# Fitting a minibinder to the loops of a cupin protein

An exposed stretch of protein backbone poses a double problem: its amides and carbonyls need hydrogen-bond partners once water is displaced, while the greasy side chains beside them need a complementary surface. Such a site was offered here by the target, a mannose-6-phosphate isomerase-like protein of the cupin superfamily from Chryseobacterium.

Target sequence: MLEIVNAKQLLENSLEDQMMNQKVVFLTGDDDNSFFIIELHKDQTLPGHYHKEKIEIYYILEGEAEIITAQFEDGKMMDRFVQSVKKGDTFSITPYKVHQITNTGTEVLQILAIAPKSHSAEDRYFVSLHNEE

Starting minibinder, 93 residues: GINTFDFVVTIEFPDGKTKEVTLEVNIFLDEDDEVEDAVVVLPPDGNVALELDSPKVDDDDELKITVNVTAVDGGETVTKTVVLEIPLEDLKN

Computed backbone of the complex, before any changes:
């Protein structure tokens, strides 16, 4: 028998951290292939971070965002890009690619993410994005 | 050249528990021995979720990096502002 879940019901029943106003809700999968929803309110940011192993796949379910990426090599940020994404867009995030996502729209941003469970645990390295003044 | 420094930050939760976390700071100098870039890395730490907000850098008399570290443990959330200070004389190119 399949264990069938509904993403909308899980999101509606999940508690939201009032201070952070973010939800990360597991849907289904295993340690290697986990599906989850990231929900950001207006102007909220998923802080910049990278992973050392395996890819993530993001699919924008609702809303629009600005994504900042950079390649992390030998402790340094390389190849910085700023891109806009919107509902229906999808992309892969490879190892050592720093990514930071901000909800730049007027509606809630919802992202379907596919990643190993380790990417929200022992394989997640938060980093600063800084330019010298 | 690259200059790497580790800083240990202690976070105290409302229940009196503490957590020590290590921040790795990578500093890059240009050919004129001026700071070109500074990158703060927050490695993952076991049973505690850790996040790093965008840091602010000031390099007047020494390199100062202000970071906000947020830790979540058992439903408790703590954000601590830390100023990391590195003497400019300690930087090598």

Every structure and outcome below reflects a prediction model's reading of the interface, not a laboratory measurement. Residues belong to the binder unless called the target's.

At the start, Val40 and Leu42 paired their backbones with target Ser128 and Phe126. Between them, Val41 lay against target Phe72, Tyr125 and Val127. This design was the first running best.

## The pairing segment and its flanking strands

Trial 1 combined Leu42Ile/Pro44Ile/Glu51Gln. Leu42 had bonded to target Phe126, Pro44 had rested on target Glu122 and Tyr125, and Glu51 on target Met20 and Phe126. The predicted effect was strongly negative. No reliable pose emerged; perhaps removing proline's constraint or adding branched side chains disturbed the pairing loop.

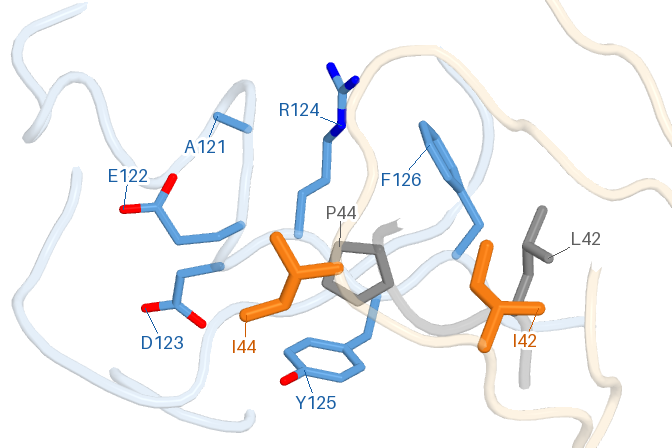
Pro44Ile and Leu42Ile, overlaid on the earlier pose beside target Glu122, Tyr125 and Phe126, with old side chains gray, new ones orange and target residues blue. Dashes in these pictures mark polar contacts in a single prediction; some don't hold up in repeat predictions, and the text doesn't count them.

Trial 2 made Asn26Phe/Ala49Ile. Asn26, on strand 2, had hydrogen-bonded to the backbone of target Gly75; Ala49, on strand 4, had no steady partner. The pair was computed to be favorable and became the running best. Phe26 covered target Phe72 and Gly75, and Ile49 reached target Met20. Together, the added nonpolar surfaces probably outweighed losing that hydrogen bond and Glu36's salt bridge to target Lys76.

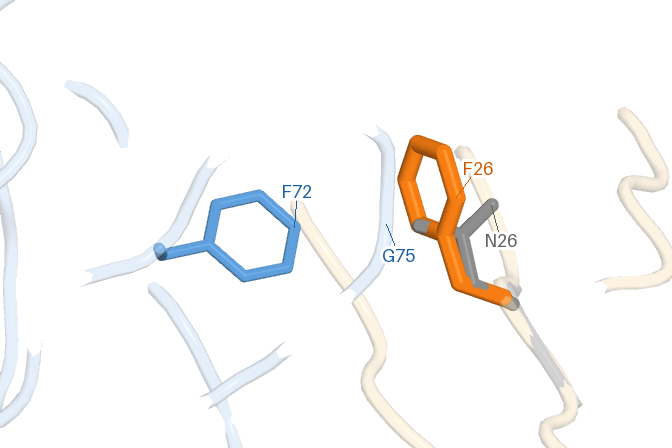
Asn26Phe beside target Phe72 and Gly75.

Trial 3 tried Ile49Ala/Leu50Phe, at neighbors that had touched target Met20 and Phe126, respectively. This was a much poorer predicted binder. Phe50 met target Phe126 and Val127, but Ala49 only grazed target Met19 and Met20, and Pro43, Leu52 and Pro55 lost contacts. Shortening residue 49 was a plausible cause, though it was not isolated.

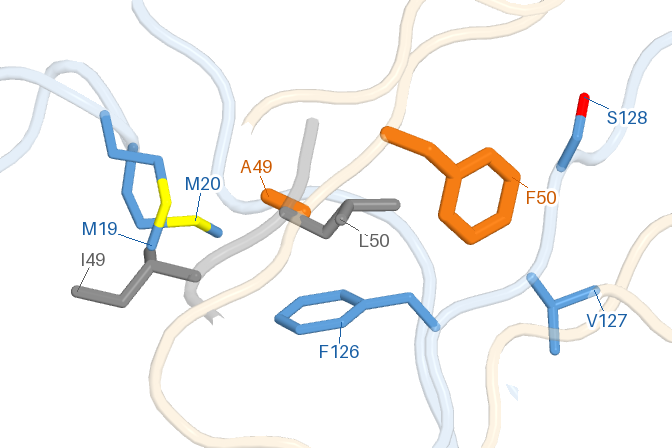
Ile49Ala/Leu50Phe near target Met19, Met20, Phe126 and Val127, with the old binder overlaid on the new pose.

Trial 4 made Ala38Val on strand 3, where alanine had brushed target Ser128 and His130. The edit was computed to be unfavorable. Valine only skimmed target His130, while Pro43, Leu52 and Pro55 lost packing, suggesting that the binder had shifted without compensation.

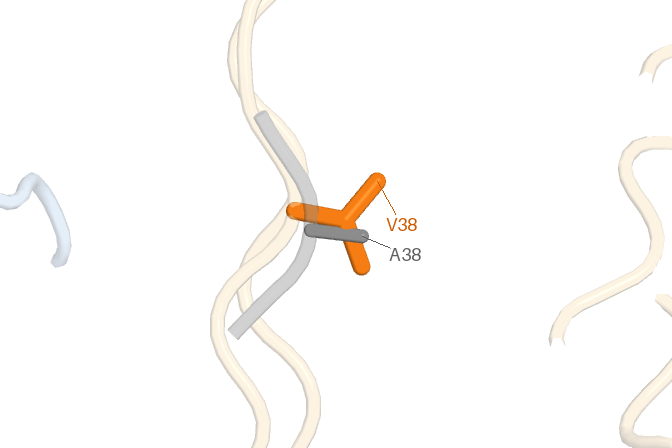
Ala38Val, with no target residue near enough to draw.

Trial 5 combined Ala38Val/Val48Ala/Gly75Asp. Ala38 had lightly touched target Ser128 and His130, while Val48 on strand 4 and Gly75 in a loop lacked steady contacts. The predicted effect was positive, and all three edits were carried forward. Val38 grazed target Ser128, Ala48 target Met19 and Phe126, and Asp75 target Gln18. These faint contacts explained little, but since Ala38Val alone had been unfavorable, the gain probably required at least one companion edit.

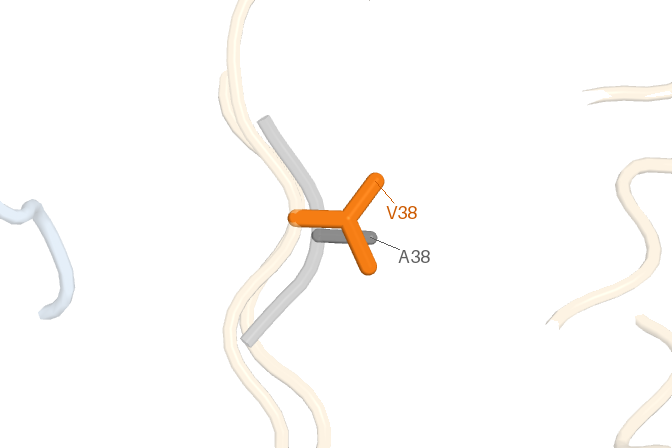
Ala38Val in the triple variant, with no target residue within drawing range.

## Around target Met19 and Phe72

Trial 6 placed Thr70Phe on strand 6, where threonine had leaned on target Met19. The variant was a poorer predicted binder. The ring hardly reached that methionine, so a larger nonpolar group apparently fitted less well.

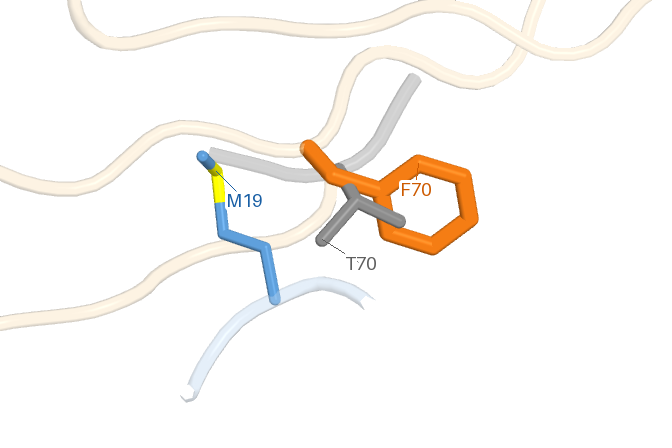
Thr70Phe beside target Met19.

Trial 7 made Phe26Leu/Asp75Tyr. Phe26 had covered target Phe72 and Gly75, and Asp75 had brushed target Gln18. The combination was computed to be highly unfavorable. Tyr75 gained a backbone hydrogen bond with target Gln18, but Leu26 kept only target Gly75. Losing the contact between aromatic rings may have been the cost.

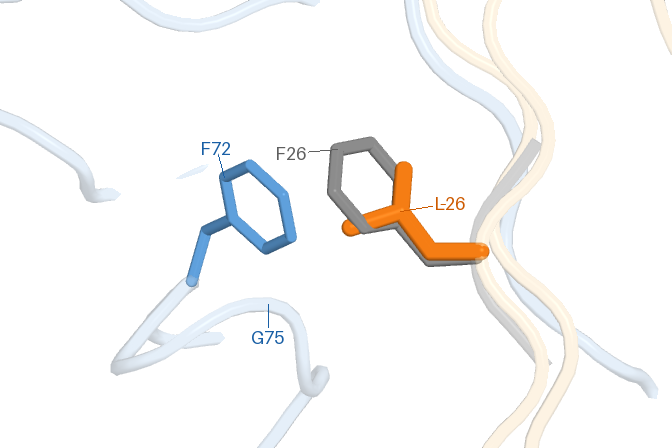
Phe26Leu near target Phe72 and Gly75.

Trial 8 introduced Phe28Gln/Val41Tyr. Phe28 had lain along target Lys76, and Val41 among target Phe72, Tyr125 and Val127. The predicted effect was large and negative, and the binder could not be placed with confidence. Tyrosine plausibly crowded the valine's niche, although glutamine may have contributed.

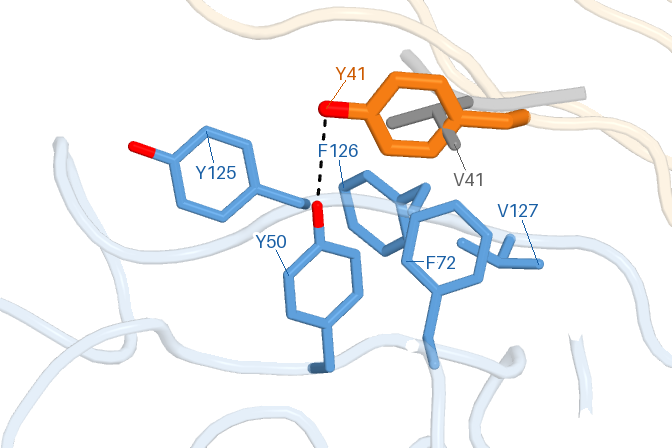
Val41Tyr among target Tyr50, Phe72, Tyr125 and Val127.

Trial 9 changed the same valine alone, as Val41Met. This was a far poorer predicted binder, without a dependable pose. The niche seemed to need valine's compact shape, since a longer, flexible side chain failed despite being nonpolar.

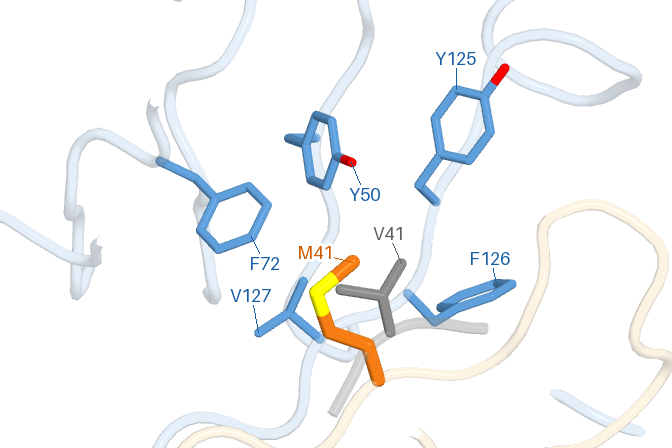
Val41Met among target Tyr50, Phe72, Tyr125 and Val127.

Trial 10 paired Phe26Trp/Pro44Val, replacing the ring on target Phe72 and Gly75 and the proline on target Glu122 and Tyr125. It was computed to be very unfavorable, leaving the pose uncertain. An oversized ring or a loosened loop could have been responsible.

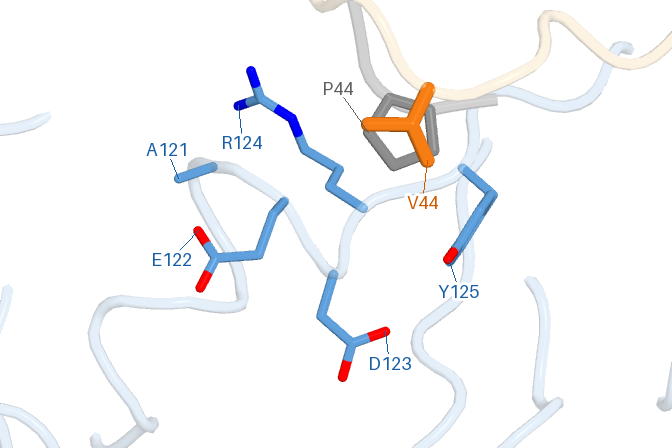
Pro44Val beside target residues Ala121 through Tyr125.

Trial 11 made Phe26Val/Glu36Ser/Asp53Pro. Phe26 had contacted target Phe72 and Gly75, Glu36 again bridged to target Lys76 in the running best, and Asp53 had no steady partner. The predicted effect was sharply negative. No convincing complex formed, and lost packing, lost charge and a constrained backbone were all possible causes.

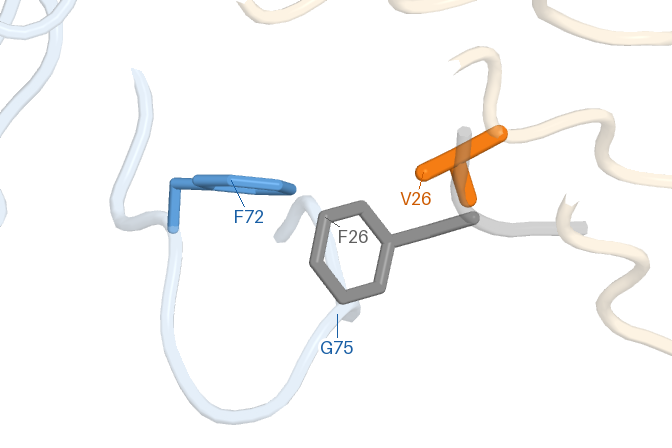
Phe26Val next to target Phe72 and Gly75.

## Strands 3 and 4 and the loops

Trial 12 made Ile49Met, where isoleucine now touched target Met19, Met20 and Phe126. The predicted effect was about neutral, and isoleucine stayed. Methionine kept the same partners, suggesting that this patch tolerated different nonpolar shapes.

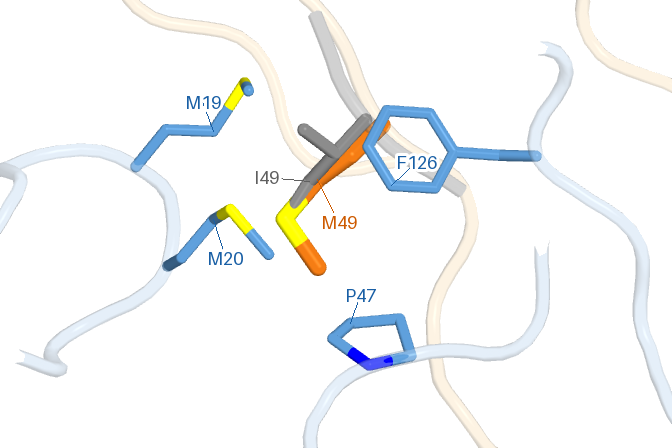
Ile49Met with target Met19, Met20, Pro47 and Phe126.

Trial 13 tried Pro43Val/Glu51Trp. Pro43 had rested on target Tyr125, while Glu51 had skimmed target Met19. The result was a poorer predicted binder. Trp51 reached target Thr45 and Pro47, but Val43 scarcely met target Tyr125, and Asp37 lost a salt bridge to target Arg80. The new contacts apparently did not repay the losses.

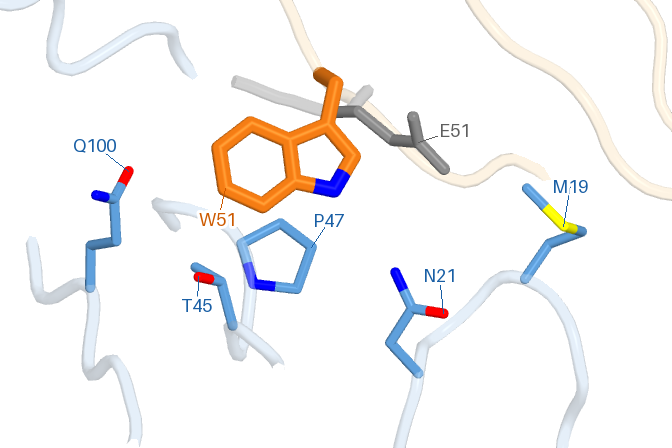
Glu51Trp near target Met19, Thr45 and Pro47.

Trial 14 combined Glu36Leu/Leu42Phe/Leu50Ile. Glu36 had paired with target Lys76, Leu42 had both bonded to and leaned on target Phe126, and Leu50 had touched target Phe126 and Val127. The set was computed to be strongly unfavorable. Without a trustworthy pose, the missing charge could not be separated from possible crowding near the backbone pairing.

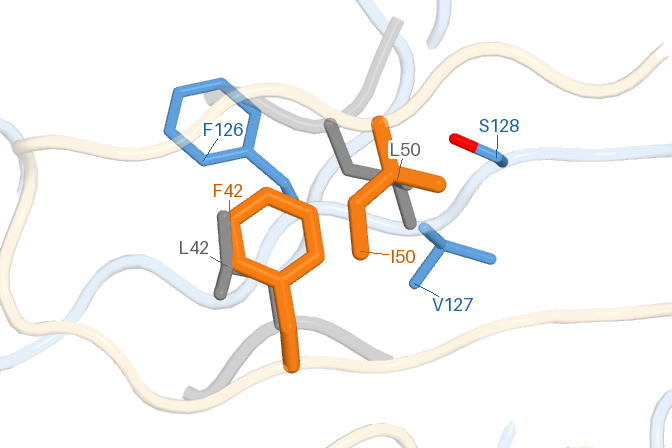
Leu42Phe and Leu50Ile beside target Phe126, Val127 and Ser128.

Trial 15 reversed an earlier edit with Ala48Val, where alanine had grazed target Met19 and Phe126. The predicted effect was strongly negative. Valine touched them just as faintly, while Pro43 lost target Tyr125 and Leu50 lost target Phe126. A small residue here probably let its neighbors settle, supporting a role for Val48Ala in trial 5.

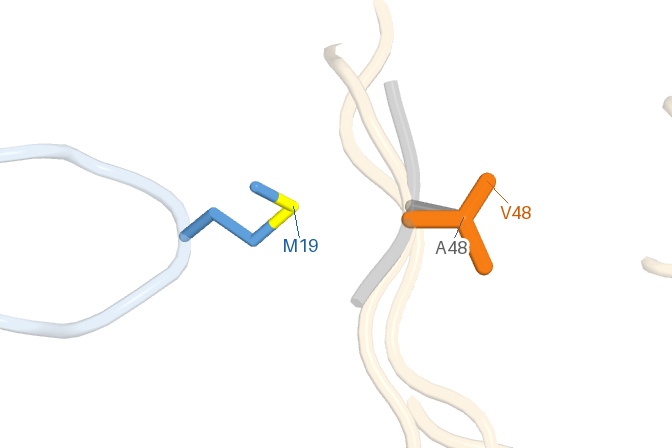
Ala48Val near target Met19.

Trial 16 made Asp53Tyr at a loop position without steady target contact. It was computed to be unfavorable. Tyrosine found no partner either, and Leu50 lost target Phe126, for reasons the contacts did not reveal.

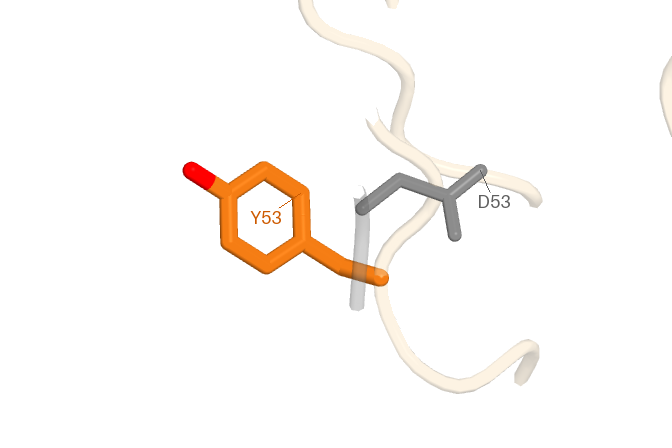
Asp53Tyr, with the old binder overlaid on the new pose and no target residue close enough to show.

Trial 17 introduced Asp37Tyr on strand 3, where aspartate had formed a salt bridge with target Arg80. This was a much poorer predicted binder. Tyr37 lay against target Met77, Leu129 and Asn131, but Pro43 lost target Tyr125 and Ile49 lost target Met20. Accommodating the ring may have pulled the binder away from those partners.

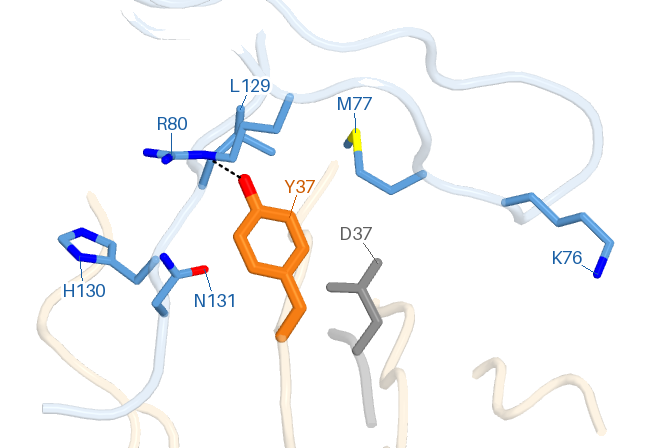
Asp37Tyr among target Met77, Arg80, Leu129 and Asn131.

Trial 18 made Leu50Phe alone, where leucine had covered target Phe126 and Val127. The variant was a better predicted binder and became the running best. Phe50 kept both partners and added target Ser128, although Asp37's salt bridge disappeared. The broad ring probably covered this stretch more fully. That pointed toward Ile49Ala as the liability in trial 3, though the surrounding sequence differed.

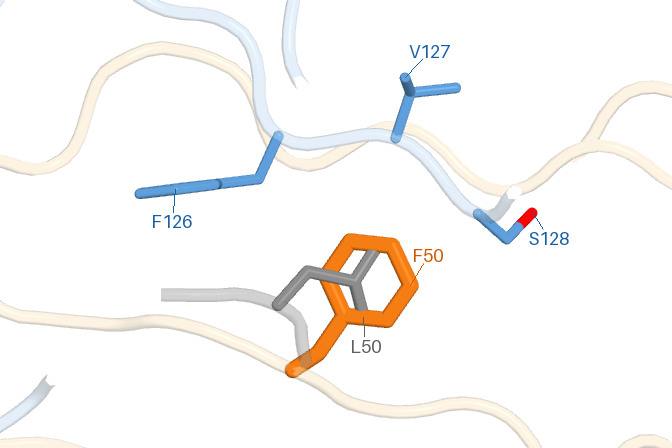
Leu50Phe against target Phe126, Val127 and Ser128.

Trial 19 made Glu89Ser, at a loop residue with no lasting target contact. Predicted binding was essentially unchanged, and the edit was not kept. Serine also lacked a partner; some contacts with target Gln18 and Phe72 lapsed elsewhere without evident cost.

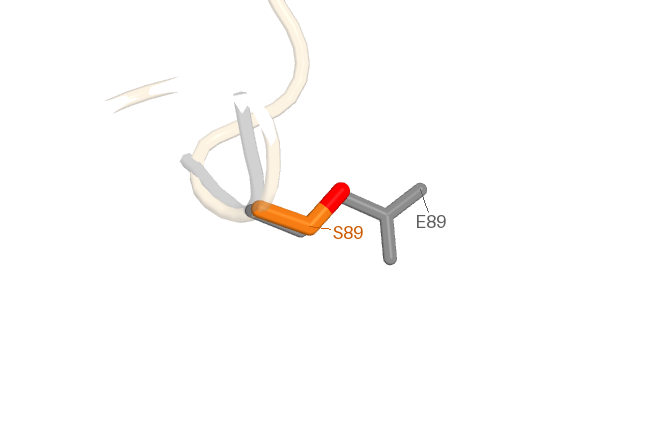
Glu89Ser, with no target residue close enough to draw.

## The whole interface

The best design came from trial 18 and was a far better predicted binder than the start, with a confidently modelled interface. It carried Asn26Phe/Ala38Val/Val48Ala/Ala49Ile/Leu50Phe/Gly75Asp.

Final sequence: GINTFDFVVTIEFPDGKTKEVTLEVFIFLDEDDEVEDVVVVLPPDGNAIFELDSPKVDDDDELKITVNVTAVDGDETVTKTVVLEIPLEDLKN

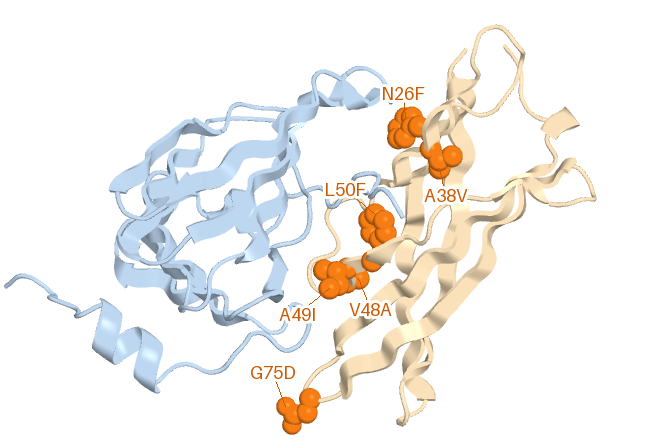
The final complex, with the target pale blue, the binder pale orange and side chains differing from the start as orange spheres.

The predictions favored backbone pairing from Val40 and Leu42 to target Ser128 and Phe126, surrounded by closely fitted nonpolar groups. Single edits supported compact valine at 41, small alanine at 48, isoleucine or methionine at 49, and phenylalanine at 50. Combined edits suggested, less securely, phenylalanine at 26 against target Phe72 and prolines at 43 and 44 against target Tyr125. The predictions disfavored longer side chains at 41, extra bulk at 48, and the aromatic rings tried at 37, 53 and 70.